Side-chain changes in an antibody Fv designed against a DUF3310 protein

The target is a DUF3310 domain-containing protein from Jeotgalibaca porci.

Target sequence: MALVENDMINQPLHYVGEQGLEVEVVLQNFIPRYEDPYVGHRIASAIEYLLRSPLKNGQQDIEKARKNLDQALVYMEAIE

Starting Fv, numbered sequentially along each chain: VH: QVQLVQSGAEMKKPGSSVKVSCKASGGTSYYDIVDWVRQAPGQGLEWMGGINLTLGTTKYAEKFQGRLTITADRATNTAYMELSSLRFEDTAIYYCARLIMKFGPDNFTTYWGQGTLVTVSS VL: DIVMTQSPLSLPVTPGEPASISCRSNQSSKNKNVTIPVNWYLQRPGQSPQVLIYFTSDRAPGVPDRFSGSGSGTDFTLKISRVEAEDVGVYYCMQRLGLRITFGPGTKVDIK

Modelled complex:
Amino acid sequence: MALVENDMINQPLHYVGEQGLEVEVVLQNFIPRYEDPYVGHRIASAIEYLLRSPLKNGQQDIEKARKNLDQALVYMEAIE
Amino acid sequence: QVQLVQSGAEMKKPGSSVKVSCKASGGTSYYDIVDWVRQAPGQGLEWMGGINLTLGTTKYAEKFQGRLTITADRATNTAYMELSSLRFEDTAIYYCARLIMKFGPDNFTTYWGQGTLVTVSS
Amino acid sequence: DIVMTQSPLSLPVTPGEPASISCRSNQSSKNKNVTIPVNWYLQRPGQSPQVLIYFTSDRAPGVPDRFSGSGSGTDFTLKISRVEAEDVGVYYCMQRLGLRITFGPGTKVDIK
């Protein structure tokens, strides 16, 4: 079974780890476990911001991740 | 680039069924949710039901429970709705709306099909 | 089920003037401090709906900054700072909770 989505050509450097693991591959493997798409969107965005932070926007990306986590919790509480 | 193409207009008699297709082209998505929304002449938008293609789950508005079936064929990236026991008041334009989430901060959006007119008359 | 209302249902406008549309949800959350977001759609005459605003206040790509959304709790507002002729159409608010969607009845914006 293929573990990696093959329709992407390139990823920005800030989404590729030192051993070539791509953030997109990680997200495709785990994010669908969130049934609600608004929750899934917010969690995925938070992870993207956290993982890109050292090579892109630093603290600003941490703050964006935090905002996304807060919103994910809002949606989760509304569903539960 | 995601395009949504719906099947063509239908003329139906009361008591019959109609099946409308909604085919997407484009890449894969973390989430691919198709909602069916109809609009009777001069009226607003009415949600009928939806399917999460990633998880295979469906949900129907109570009004349509029992006569609406939503399915999908993942090999052709096509969603379907079938509405049975048609009545005159089912005359409407039927839209599919597809919620797509891909990797990246700008890749969460909804696309709408062009609409399919279904006319129910004797 | 969620019930959404909009006010006004018909809104005649003069180009260049501001416009404001209200949307109200009867959505009741277990946590009363929680706001379930609203999306806004525009359906121009003869066209499919298009998204203007996600998540109460986030403009969709390509949407002019004269459109803004706000709200909390059960009350939401779409504002157009200066109406243009191309803004004619029916505006719908919408809430999604899980797979379930509810649309408001629509506000028809038309040139006087």

None of these antibodies has been made or assayed, and all structures and binding effects are predictions.

Variant 1 combines heavy-chain Y31R and M101F. Heavy-chain Y31 lies against target P32, Y34 and P37 and hydrogen-bonds to the Y34 backbone, while heavy-chain M101 touches target G40 and H41. The variant is predicted to bind more strongly than the starting design and becomes the current lead. The arginine rests on target I31, the phenylalanine meets target P37, Y38 and H41, and light-chain Q27, S28 and S29 gain hydrogen bonds to the target backbone at E77 and I79. An aromatic ring plausibly suits this patch of cyclic side chains, although neither change is tested alone.

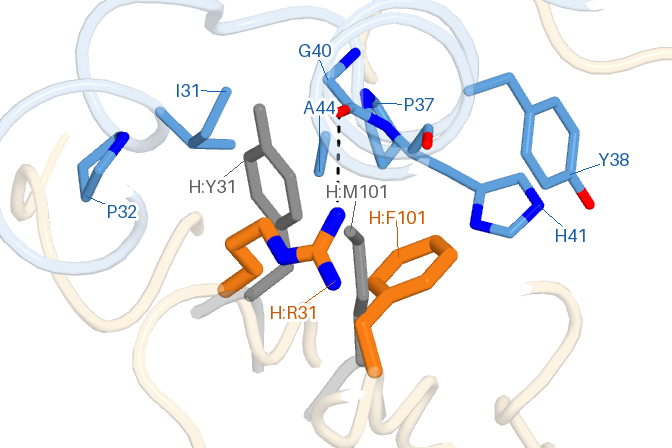
Heavy-chain Y31R and M101F beside target I31, P32, P37, Y38, G40 and H41, with old side chains gray, new ones orange and target residues blue. These views use one predicted model apiece and draw its polar contacts as dashes; the text follows the consensus of the predictions, so the two can differ.

Variant 2 introduces heavy-chain L99N and light-chain S29E. The leucine contacts target P37 and Y38, and the serine hydrogen-bonds to the backbone of target E77. The complex is likely looser than with the current lead. Neither replacement keeps a steady contact, and the light chain loses its bonds to target I79. A glutamate may be unwelcome near the target's acidic C-terminal end.

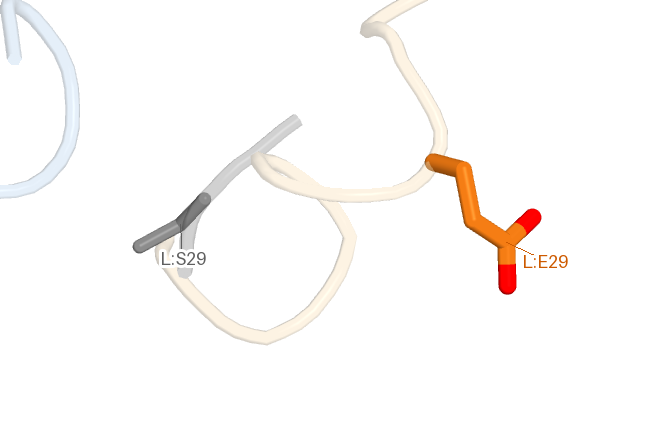
Light-chain S29E, with the earlier binder overlaid on the new pose and no target residue close enough to draw.

Variant 3 carries heavy-chain F103R and P105L with light-chain R96K and L97Y. Heavy-chain F103 is surrounded by target Q11, Y15, V23, E24, L27 and E48, and heavy-chain P105 touches target E48 and Y49. Light-chain R96 meets target P37 and Y38, and light-chain L97 meets target Y75 and A78. The predicted outcome is a large loss of affinity. The binder shifts, and of the phenylalanine's partners the arginine keeps only target Y15. A new salt bridge from the lysine to target D36 and a hydrogen bond from the tyrosine to target E77 do not compensate. Putting a charge into a partly hydrophobic pocket is one plausible cause.

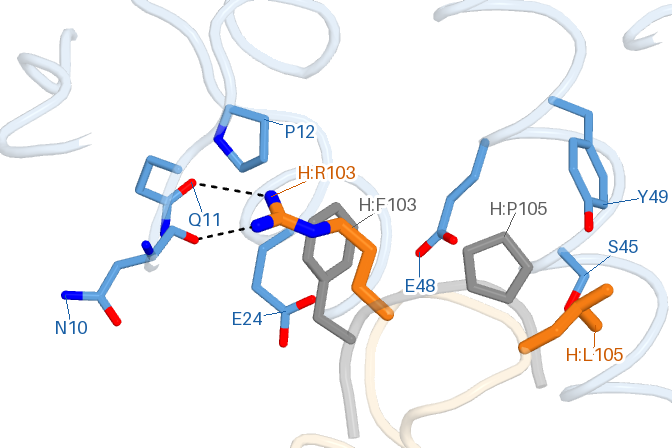
Heavy-chain F103R and P105L near target N10, Q11, E24, S45, E48 and Y49.

Variant 4 pairs heavy-chain Y30L with light-chain L99I. The tyrosine spans target L27, Q28, I31 and P32, and light-chain L99 touches target E35. These changes probably impair binding severely. The isoleucine preserves the E35 contact, but heavy-chain L30 reaches only target E24 and Q28, and the light chain's bonds to target I79 disappear. Leucine may be too small to cover the hydrophobic surface under the ring.

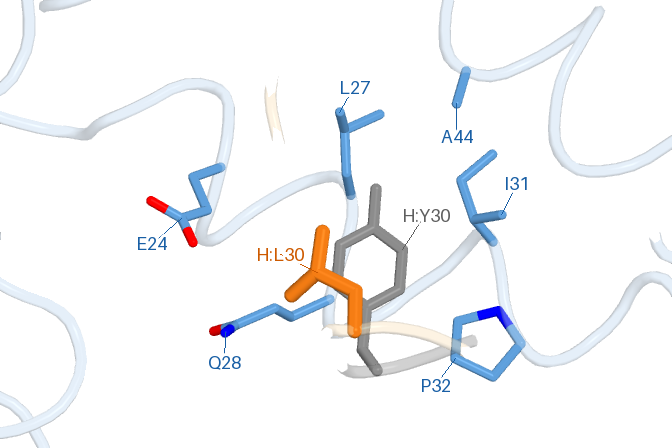
Heavy-chain Y30L near target E24, L27, Q28, I31, P32 and A44.

Variant 5 makes the single change light-chain N31W, at a residue that only grazes target E77. It ranks far below the current lead in predicted binding. The tryptophan settles against E77 and heavy-chain D106 gains hydrogen bonds to target S45 and Y49, while light-chain Q27, S28 and S29 lose their bonds to the target backbone. The bulky ring may disturb its loop, but the contacts alone do not explain so large an effect.

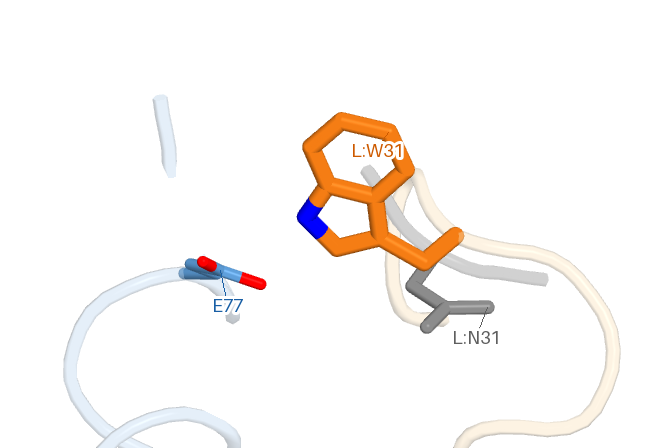
Light-chain N31W beside target E77.

Variant 6 introduces heavy-chain N52R and P105A. The asparagine brushes target Y34 and E35, and the proline rests on target E48 and Y49. Computed binding is much weaker. The arginine hydrogen-bonds to the target backbone at P32 and Y34 and the alanine stays against target Y49, but heavy-chain L55 leaves target E35 and the light-chain bonds to target I79 are lost. Removing the proline may loosen CDR-H3, a cost that the added hydrogen bonds would not reveal.

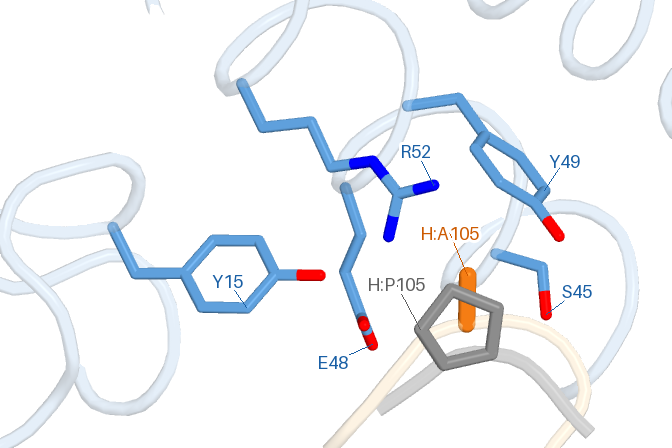
Heavy-chain P105A near target Y15, S45, E48, Y49 and R52.

Variant 7 combines light-chain K30S and I36A. The lysine lies along target E77 and I79, with a backbone hydrogen bond to E77, and the isoleucine covers target A78. The variant seems, in the model, to bind less strongly than the current lead. The serine and alanine make only glancing contact with target E80 and A78, respectively. Shortening both side chains probably sacrifices packing, and removes a positive charge from an acidic neighborhood.

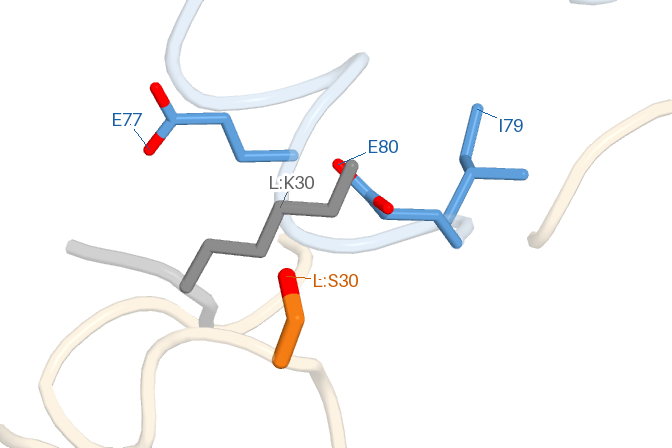
Light-chain K30S near target E77, I79 and E80.

Variant 8 carries heavy-chain Y30D and light-chain S28G. The tyrosine covers target L27, Q28, I31 and P32, and the serine shares a backbone hydrogen bond with target I79. The modelled complex is likely looser than with the current lead. Neither new residue holds a contact, and heavy-chain F101 loses target Y38. A short, charged aspartate seems a poor match for the tyrosine's largely nonpolar site, and glycine may make CDR-L1 more mobile.

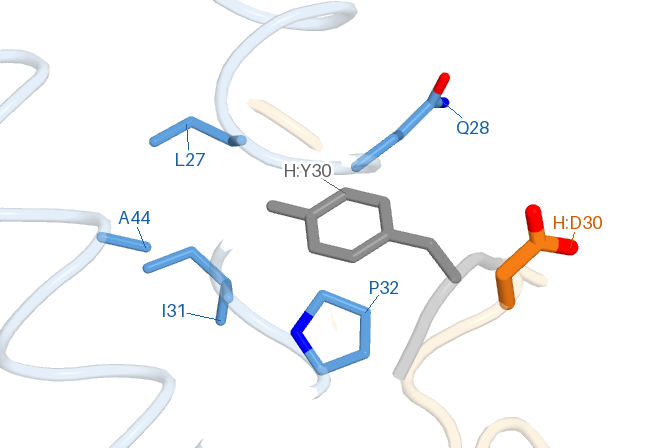
Heavy-chain Y30D near target L27, Q28, I31, P32 and A44.

Variant 9 makes heavy-chain Y30E and P105L together with light-chain K30Q and L97D. The original residues touch, respectively, the target's L27, Q28, I31 and P32 patch, E48 and Y49, E77 and I79, and Y75 and A78. A large loss of affinity is predicted. The model finds no reliable placement for this binder, so its contacts cannot be interpreted. Adding two carboxylates and removing a lysine could be unfavorable against a surface already rich in acids.

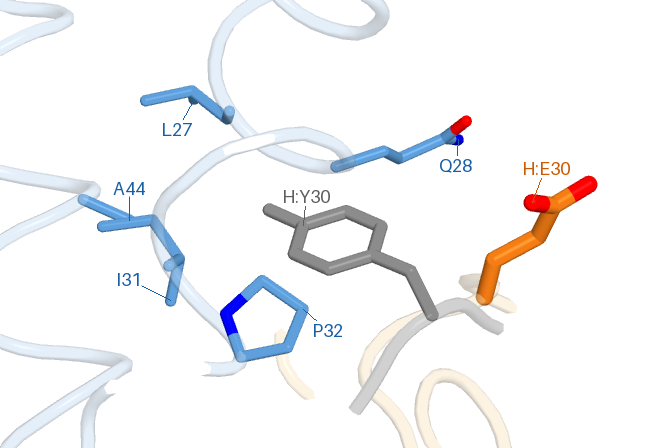
Heavy-chain Y30E with target L27, Q28, I31, P32 and A44.

Variant 10 pairs heavy-chain T54S and L99Y. The threonine touches target P32, and the leucine touches target P37 and Y38. The pair probably impairs binding. The serine keeps its contact, but the tyrosine finds no lasting partner and heavy-chain F101 loses target Y38. The larger ring may fit badly at heavy-chain position 99, although the lost threonine methyl group could also matter.

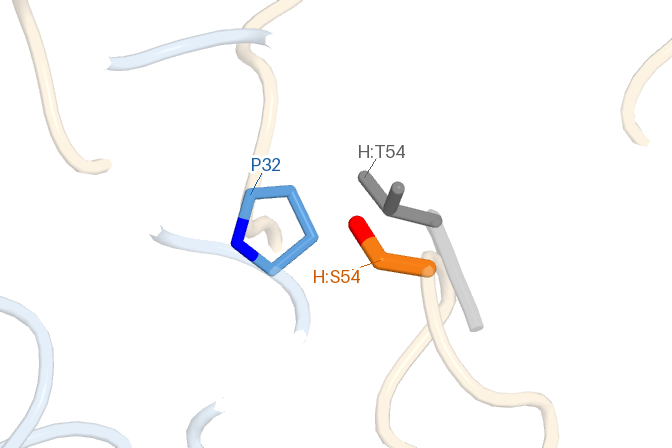
Heavy-chain T54S beside target P32.

Variant 11 combines heavy-chain Y30D and D106Y with light-chain I36Y and G98A. Heavy-chain Y30 sits on the target patch around L27 and I31, and heavy-chain D106 skims target H41, S45 and Y49. Light-chain I36 contacts target A78, and the light-chain G98 backbone hydrogen-bonds to target D36. Predicted binding falls far below that of the current lead, and no binding arrangement can be assigned with confidence. Variant 8 also carries Y30D with a smaller penalty, suggesting that the three enlarged side chains add to the cost, perhaps by crowding.

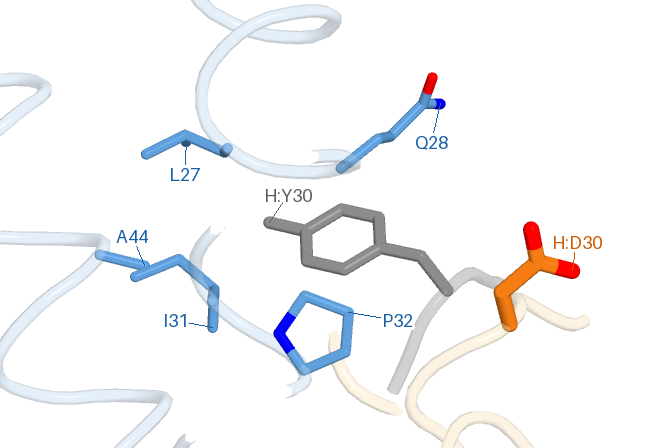
Heavy-chain Y30D, with the variant overlaid on the earlier design's pose, near target L27, Q28, I31, P32 and A44.

Variant 12 introduces heavy-chain Y30R, N52Y and F108N with light-chain L97T. In the heavy chain, Y30 covers its usual target patch, N52 brushes target Y34 and E35, and F108 rests on target H41. Light-chain L97 touches target Y75 and A78. The calculation gives much weaker binding. The binder moves, the new arginine and threonine have no stable partners, and the new tyrosine only skims target I31 and P37. The new asparagine hydrogen-bonds to target R42, but this probably cannot repay the loss of three hydrophobic side chains.

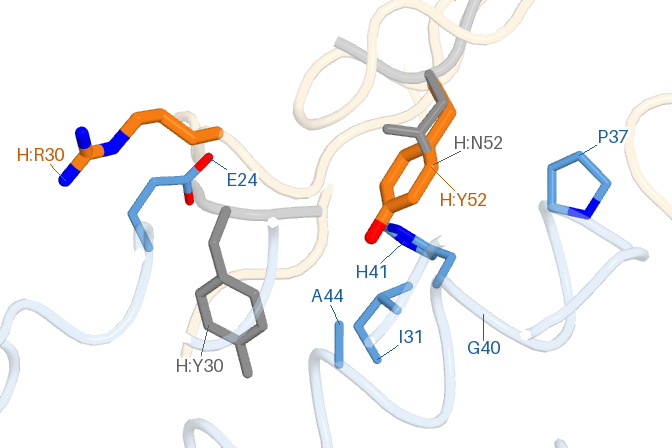
Heavy-chain Y30R and N52Y near target E24, I31, P37, G40, H41 and A44, with the earlier binder overlaid on the new pose.

Variant 13 carries heavy-chain Y30Q and D106N with light-chain I36W and L97W. The tyrosine contacts target L27, Q28, I31 and P32, the aspartate lies loosely by target H41, S45 and Y49, the isoleucine meets target A78, and the leucine meets target Y75 and A78. The variant is expected to bind far less strongly than the current lead. Light-chain W36 spreads from target D36 and Y38 to I79, and heavy-chain N106 hydrogen-bonds to target R42, S45 and Y49. However, the glutamine only grazes target Q28, and heavy-chain F103 loses target V23 and L27. The tryptophans may gain contact at the expense of the heavy chain's fit.

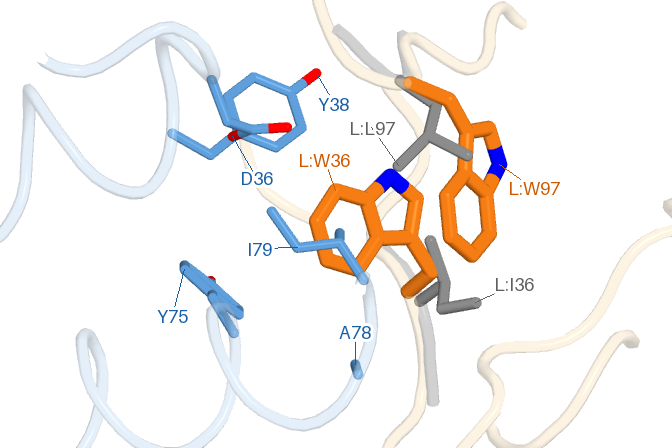
Light-chain I36W and L97W near target D36, Y38, Y75, A78 and I79, with the earlier binder overlaid on the new pose.

Variant 14 makes the single change heavy-chain F108I, where the ring rests on target H41. The complex is likely tighter, and this variant becomes the current lead. The isoleucine keeps the H41 contact, heavy-chain P105 reaches target S45, and heavy-chain D106 hydrogen-bonds to target S45 and Y49. Light-chain Q27, S28 and S29 lose their bonds to the target backbone. A smaller side chain may let CDR-H3 seat better, but variant 5 shows the same exchange with the opposite outcome, so these contacts are not a sufficient explanation.

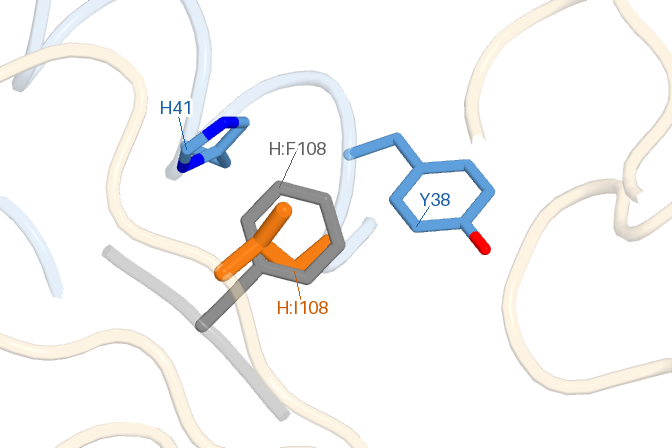
Heavy-chain F108I beside target Y38 and H41.

Variant 15 adds heavy-chain N52D, L99E and F103L and light-chain T35S. In the current lead, heavy-chain N52 and L99 and light-chain T35 only graze target E35, Y38 and V74, respectively, while heavy-chain F103 fills the pocket around target Y15, V23 and L27. The predicted outcome is a gain of affinity, and all four changes are kept. The glutamate hydrogen-bonds to target Y38, the new leucine holds target Y15, V23 and E24, and the aspartate and serine remain marginal. Glutamate may have the reach and polarity to engage Y38 where asparagine and tyrosine did not, although its contribution is not isolated.

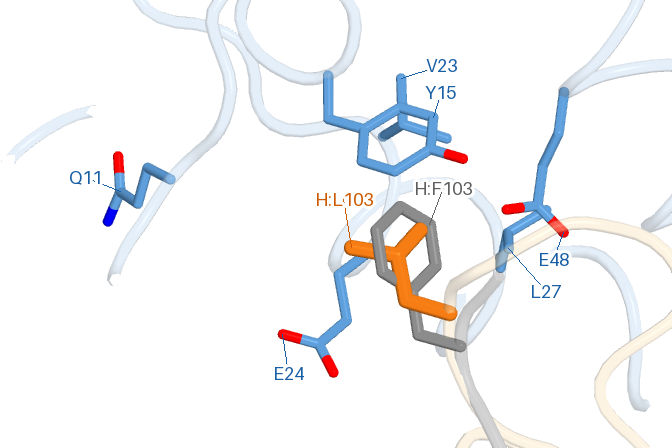
Heavy-chain F103L near target Q11, Y15, V23, E24, L27 and E48.

Variant 15 is the best design overall, with a confidently modelled interface and far stronger predicted binding than the start. It carries heavy-chain Y31R, N52D, L99E, M101F, F103L and F108I, and light-chain T35S.

Final Fv: VH: QVQLVQSGAEMKKPGSSVKVSCKASGGTSYRDIVDWVRQAPGQGLEWMGGIDLTLGTTKYAEKFQGRLTITADRATNTAYMELSSLRFEDTAIYYCAREIFKLGPDNITTYWGQGTLVTVSS VL: DIVMTQSPLSLPVTPGEPASISCRSNQSSKNKNVSIPVNWYLQRPGQSPQVLIYFTSDRAPGVPDRFSGSGSGTDFTLKISRVEAEDVGVYYCMQRLGLRITFGPGTKVDIK

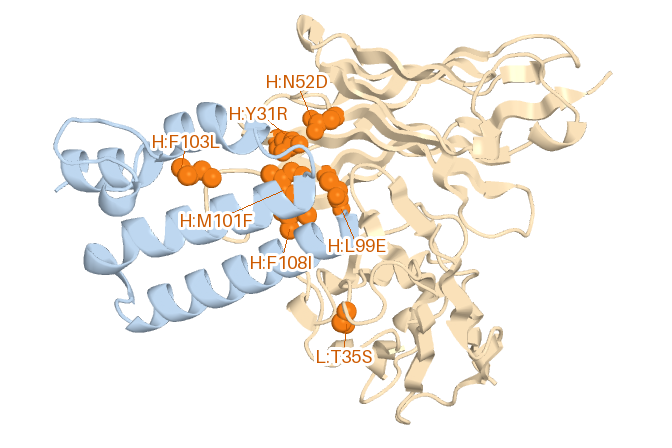
The final complex, with the target pale blue, the binder pale orange and side chains that differ from the start as orange spheres.

The predictions favor hydrophobic cover of target P37, Y38 and H41, supplied by heavy-chain F101 and I108 and light-chain F55, with hydrogen bonds to Y38 from heavy-chain E99 and light-chain N39. They also favor tyrosine at heavy-chain position 30, over target L27 and I31, and a nonpolar residue at heavy-chain position 103, by target Y15 and V23. Every variant replacing heavy-chain Y30 or P105 ranks lower, though always with other changes present. Charged residues appear useful where they have specific partners: heavy-chain R31 bonds to the target backbone at Y34 and E35, and heavy-chain D106 forms a salt bridge with target R42 and hydrogen bonds to target S45, Y49 and N68.

Around target A78, the predictions favor the medium-sized aliphatic side chains of light-chain I36 and L97. They disfavor variants that add bulky aromatics to CDR-L1, place acids near the target's C-terminal end, or trade hydrophobic packing for scattered polar contacts.